Side-chain swaps in a minibinder against the urease accessory protein UreE

The starting design is a helical minibinder of 66 residues, modelled against strands and neighbouring loops of UreE from Alphaproteobacteria. All structures and outcomes here are computed, and no affinity has been measured.

Target sequence: MRCSEILPAGSWDRSRECDVFSADYEGRHRRRMMLDLRSGERMLLDLEHARLLRTGEGLLLEDGRVVRVEAQEEDLLEVTGHDTLHLLRMAWHLGNRHLPAMIEEKRILIRNDHVIADMVRGLGGHIHTVRAPFDPETGAYSSGHGDSHTHDHKHSHEHGDGHHHHH

Starting binder: MTRREREDVLFELLAALDGFYDNPEEVIEEAKRKVSPEDKEKIRRLGLKLFPGSTDEIEYIYRRLQ

Predicted complex (target, then binder):
């Protein structure tokens, strides 16, 4: 079974669902990979560009069936602040570093990374480890706005991003 | 090396080309050292079978493993 097209969450009929791909953030940020499905079946993912597979998206199989994407719970850092403005400022700082984040009304969730945790503490933020699915938003302008883009996946050598903790 | 292990190596090397590692050269060099010449050829054939539209990348990986 092979997939090269992703259906947006909410755009496809759930009656077409034949299986589930359940993985953490790292397992869902892919371009080409053999995916292990909940049924025990395997499928080949073959995308034109790397991207995050988000909760509720459908992996369209060649035969028209759909595999639903599910985000597994994983260890994340919950960031909280003194008040709403402090939390907003921390979100801005994290965004400046191109760090994936889930931004919620009273907290920010980020991947469990000690370097990032130290930065947050330096900004006066409070850190707790939590178990939650990590399904961060990609920006509305990911494709077209002449964004700094030097961090684009085409570079393949994300040095300086710190995203994979290797450098 | 099992079929599953060759798949794992193939996809790790493709991920290195796709920018998922901070040091893709280290990933390639490790595979070069630890994978036998016979398994390098089997990985090449596997890559060409799974990704017929990516022949240039698969051949590039094979050259880098030499």
């Amino acid at each position: 079974m092979r997939c090269s097209e992703i259906l947006p969450a909410g755009s496809w009929d759930r009656s077409r669902e034949c299986d589930v791909f359940s993985a953490d953030y790292e397992g869902r940020h892919r371009r080409r990979m053999m995916l292990d499905l909940r049924s025990g079946e395997r499928m080949l993912l073959d995308l034109e560009h790397a991207r995050l597979l988000r909760t509720g998206e459908g992996l369209l199989l060649e035969d028209g069936r759909v595999v639903r994407v599910e985000a597994q719970e994983e260890d994340l850092l919950e960031v909280t602040g003194h008040d709403t403005l402090h939390l907003l400022r921390m979100a801005w700082h994290l965004g400046n570093r191109h760090l994936p984040a889930m931004i919620e009304e009273k907290r920010i969730l980020i991947r469990n990374d000690h370097v990032i945790a130290d930065m947050v503490r330096g900004l006066g933020g409070h850190i707790h480890t939590v178990r939650a699915p990590f399904d961060p938003e990609t920006g509305a302008y990911s494709s077209g706005h002449g964004d700094s883009h030097t961090h684009d996946h085409k570079h393949s050598h994300e040095h300086g991003d710190g995203h994979h903790h290797h450098h | 090396m099992t079929r599953r292990e060759r798949e794992d190596v193939l996809f790790e090397l493709l991920a290195a080309l796709d920018g998922f590692y901070d040091n893709p050269e280290e990933v390639i060099e490790e595979a070069k050292r630890k994978v036998s010449p016979e398994d390098k050829e089997k990985i090449r054939r596997l890559g060409l079978k799974l990704f017929p539209g990516s022949t240039d990348e698969i051949e590039y990986i094979y050259r880098r493993l030499q």

The binder's first helix lays F11 on a largely hydrophobic patch of the target, while E7 and D18 pair with target arginines. Its R4 pairs with target D36 but lies near the like charge of target R42. Binder residues F20, L50, F51, S54 and E57 complete the interface. Each design is made from, and compared with, the incumbent, the best design so far.

The first design is D18S+F51W. Binder D18 packs on target R31 and forms salt bridges with R31 and R32, while loop residue F51 rests on target R32, L44 and D46. Predicted affinity after these swaps stands far below that of the incumbent, and no reliable pose emerges. Lost charge pairing and a bulkier ring are both plausible causes.

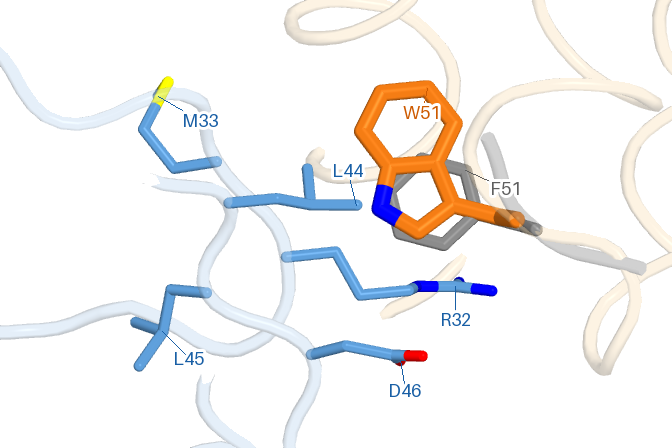
F51W laid onto the earlier pose, with the old side chain in gray, the new in orange, and target residues including R32, L44 and D46 in blue. Each close-up shows one of several predicted models, with close polar atoms joined by dashes; the description keeps to bonds found in a majority of the models.

F11I+D18L changes the same aspartate along with F11, which packs on target R32, M33, M34 and L44. The prediction is a much worse binder, with no dependable placement. Isoleucine lacks the ring's broad face and leucine cannot pair with arginine, but their effects cannot be separated.

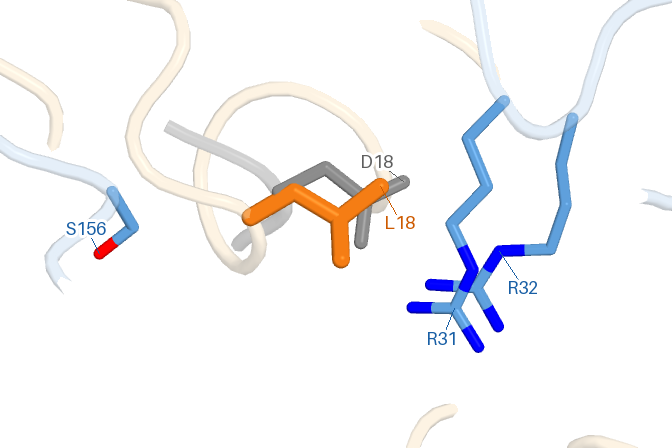
D18L laid onto the earlier pose, beside target R31 and R32.

F11I+D18S again replaces the ring on the methionine patch and the acid at the arginine pair. The predicted outcome is a large loss of affinity, and the pose is uncertain. A small polar residue at 18 evidently does not rescue the combination.

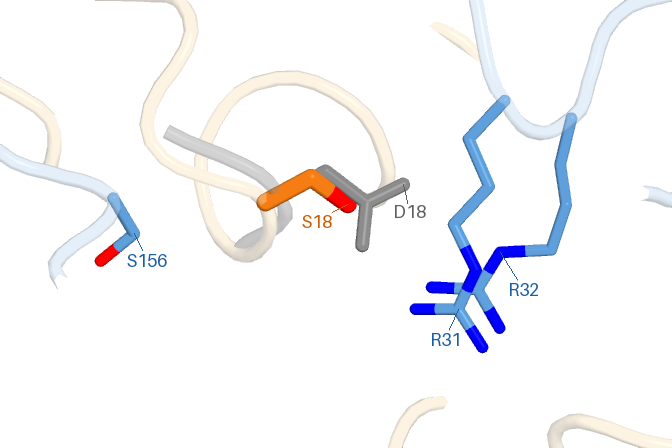
D18S laid onto the earlier pose, beside target R31 and R32.

D18N+F20R alters that acid together with loop residue F20, which lies against target H29, R30 and A50. For this binder, the pair is expected to hinder binding severely, and it yields no trustworthy pose. Asparagine keeps aspartate's shape without its charge, and arginine adds positive charge near an already basic loop, so electrostatics may be responsible.

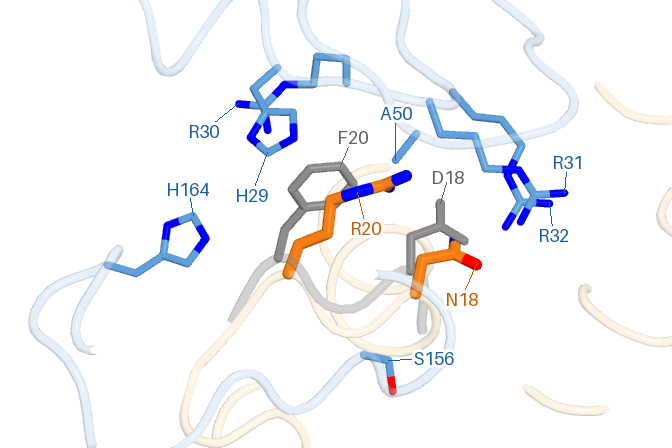
D18N+F20R laid onto the earlier pose, with target H29, R30, R31, R32 and A50.

F11W changes only the ring lying across target R32, M33, M34 and L44. Put simply, the binder is predicted to stick far less tightly. No convincing pose remains, perhaps because the larger indole does not fit the space that phenylalanine occupies.

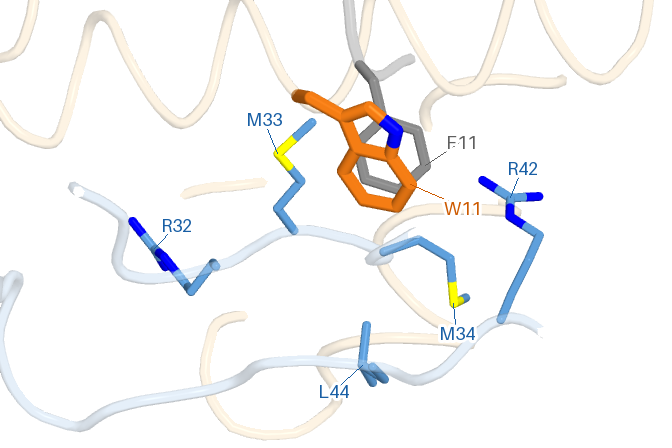
F11W with target R32, M33, M34, R42 and L44.

D18F replaces only the partner of target R31 and R32. Computed affinity falls far below the incumbent's, and the binder finds no clear position. Aromatic rings can stack on arginine, but every replacement tried at 18 removes the negative charge, which suggests that this site needs an acid.

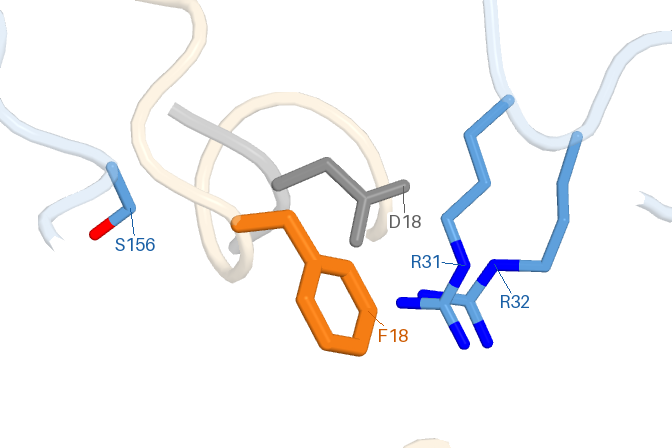
D18F laid onto the earlier pose, beside target R31 and R32.

L50K acts on the third helix, where leucine packs on target L44 and its backbone hydrogen-bonds to target R2. This is predicted to be a roughly neutral change, and the incumbent stays. The binder adopts a different pose, with K50 against target V115, so the tie does not show that lysine suits the original site.

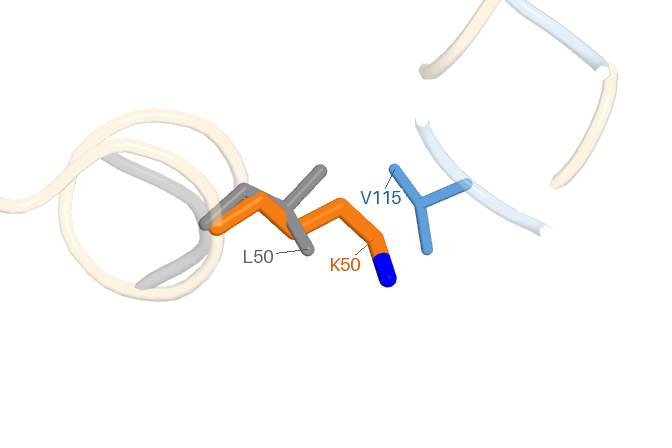
L50K beside target V115, with the old binder laid onto the new pose.

E7N+F20M swaps the glutamate paired with target R42 and the ring on target H29, R30 and A50. The predicted outcome is a steep loss of affinity, without a credible pose. Losing the salt bridge may matter, as may the flexible methionine, but neither swap is tested alone.

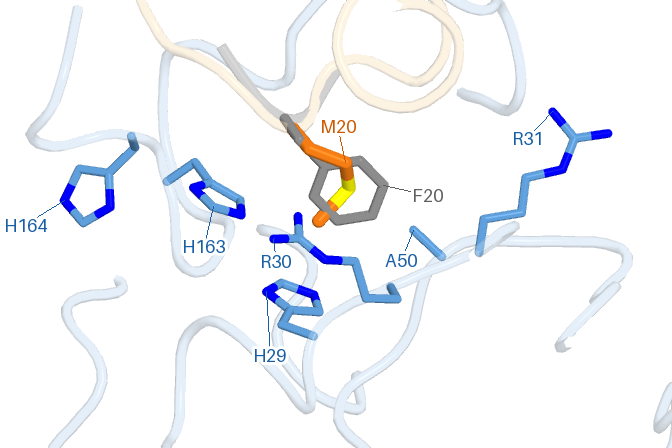
F20M with target residues including H29, R30, R31 and A50.

E7W changes that partner of target R42 by itself. The swap is predicted to hinder binding. The binder settles in another pose, where W7 packs on target V115, suggesting that the salt bridge helps hold the original arrangement.

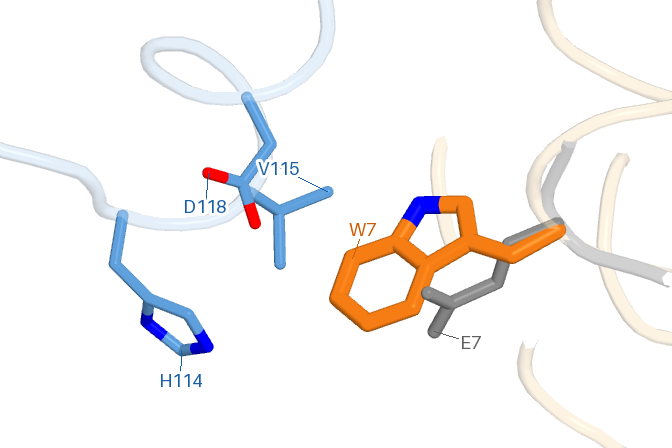
E7W near target H114, V115 and D118, with the old binder laid onto the new pose.

L14D replaces a first-helix leucine that only grazes target R32. The modelled binder sticks less tightly. D14 does form a salt bridge with R32, but the pose shifts, and binder D18 loses both its own bridge to R32 and its packing on target R31. The two acids appear to compete for one arginine.

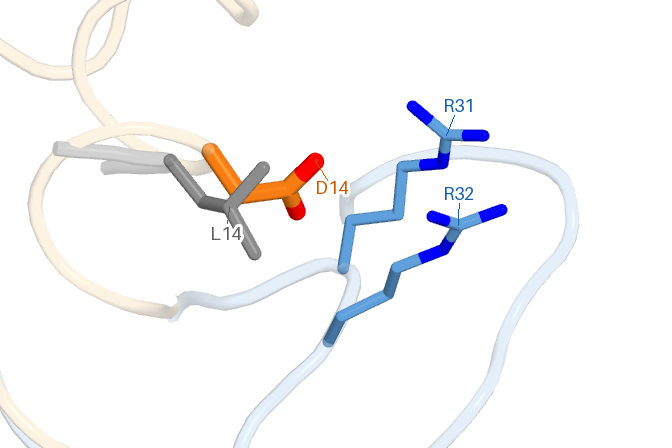
L14D beside target R31 and R32.

L13M changes a first-helix residue with no consistent target contact. Predicted affinity stands above that of the incumbent, and this design takes its place. The pose shifts, but M13 has no lasting contact either, so the contacts do not explain the gain.

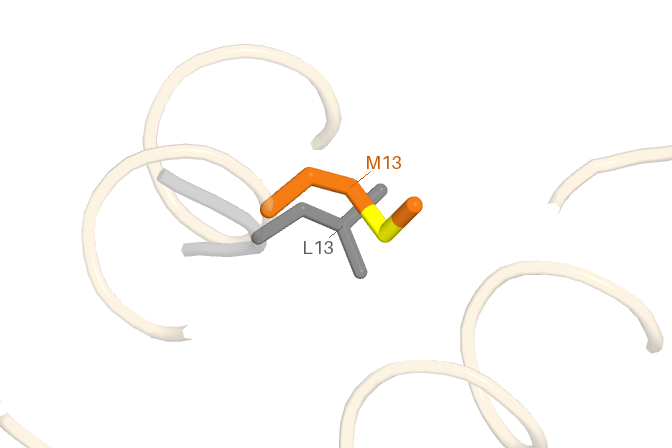
L13M, with no target residue close enough to be drawn.

L14W, made with M13 in place, returns to the leucine at the edge of target R32. The prediction is a much worse binder, with no well-defined pose. Tryptophan may crowd the arginine and the binder residues around it.

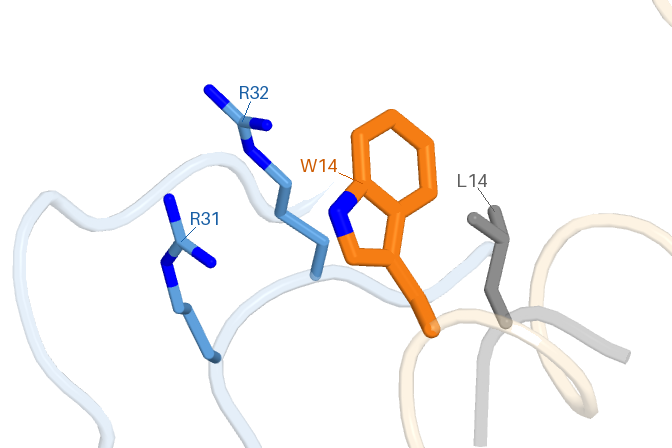
L14W beside target R31 and R32.

F11L swaps the ring that covers target R32, M33, M34 and L44. The predicted outcome is a loss of affinity. L11 keeps R32 and the methionines but no longer reaches L44. In the shifted pose, binder E7 packs on target M34 and binder D8 pairs with target R42, apparently without making up for the ring. With F11W, this suggests that phenylalanine's size and shape suit the patch.

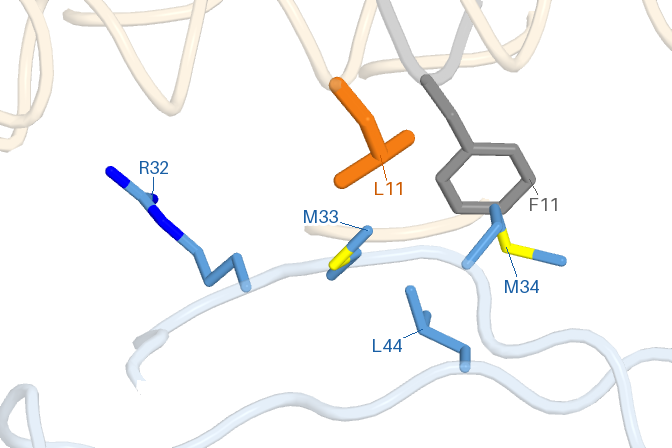
F11L with target R32, M33, M34 and L44.

F20L+E57D changes the ring on target H29, R30 and A50 and the fourth-helix glutamate paired with target R32. Together the swaps are predicted to help binding, and the design becomes the incumbent. L20 keeps H29 and A50 but leaves R30, while D57 retains the salt bridge and also packs on R32. As the pose shifts, binder L14 packs on R32 and binder S54 regains a hydrogen bond to it, although binder F11 loses R32 and binder R4 stops packing on target R42. A closer fit around R32 may explain the gain, but neither swap can be credited alone.

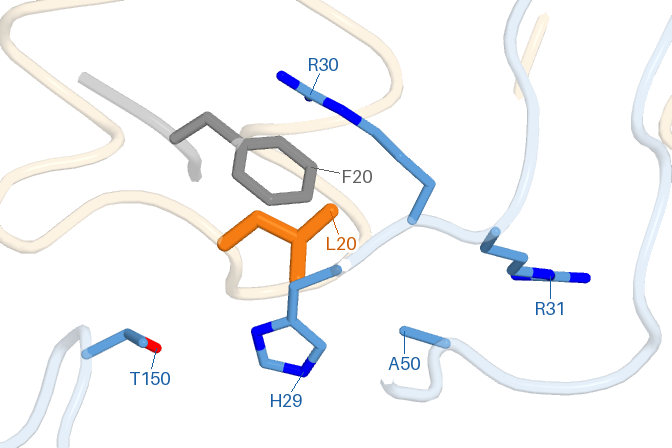
F20L with target H29, R30, R31, A50 and T150.

L20V shortens the new leucine, which touches target H29 and A50. The binder is expected to stick about as tightly as before, and the incumbent is kept. V20 retains only H29, so the A50 contact seems dispensable here.

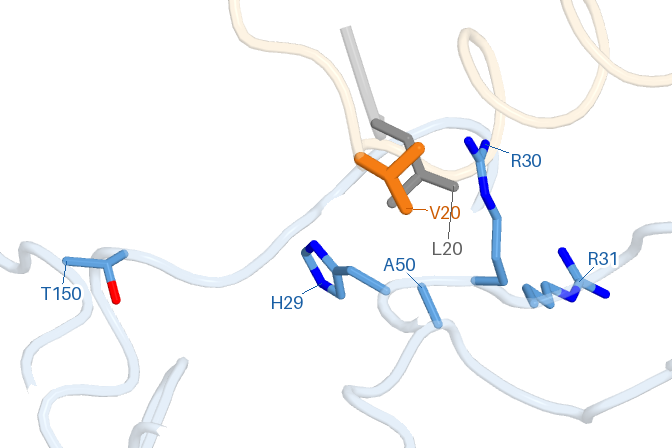
L20V with target H29, R30, R31, A50 and T150.

E7D+D57L changes the acids paired with target R42 and R32, respectively. Computed affinity stands far below the incumbent's. D7 still pairs with R42, whereas L57 only brushes R32. Binder S54 loses its hydrogen bond to R32 and binder L20 leaves target H29, though binder F11 regains R32. The missing charge at 57 is the likelier cause, but the design does not isolate it.

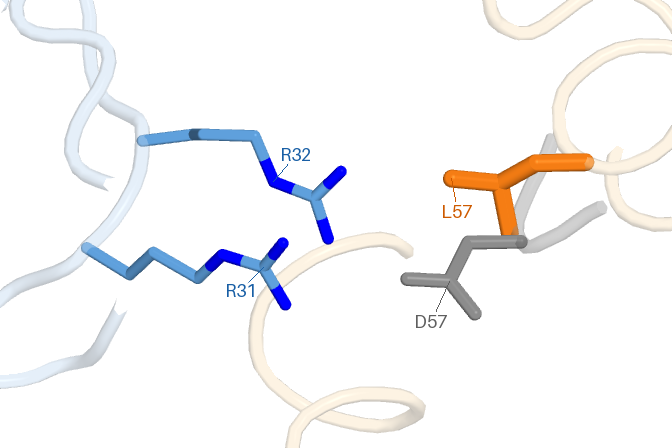
D57L beside target R31 and R32.

The best design overall carries L13M+F20L+E57D. It is predicted to bind far better than the starting design, and its interface is modelled with confidence.

Final binder: MTRREREDVLFEMLAALDGLYDNPEEVIEEAKRKVSPEDKEKIRRLGLKLFPGSTDDIEYIYRRLQ

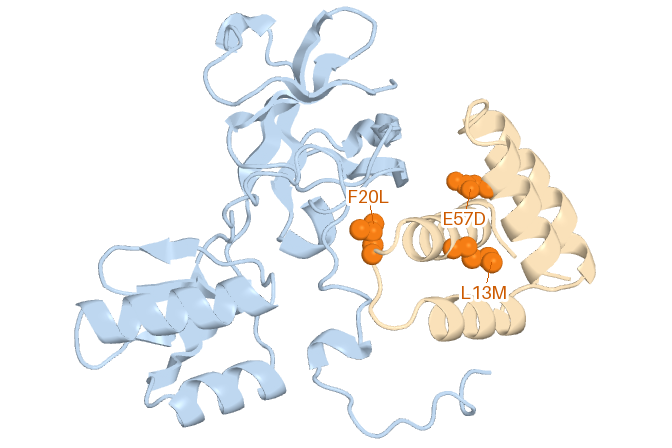
The final complex, with the target pale blue, the binder pale orange, and the side chains changed by L13M+F20L+E57D as orange spheres.

The predictions favor a binder that meets this target's arginines with well-placed acids: D18 for target R31 and R32, D57 for R32, and E7 for R42. Around target R32 they retain the hydrogen bond from binder S54 and the packing of L14 and F51. They prefer phenylalanine at binder position 11, over target M33 and M34, and accept leucine or valine at 20, against target H29. Binder L50 remains on target L44, and methionine is favored at 13 for reasons the contacts leave open. They disfavor removing the paired acids, adding a competing acid at 14, and placing tryptophan at 7, 11 or 14.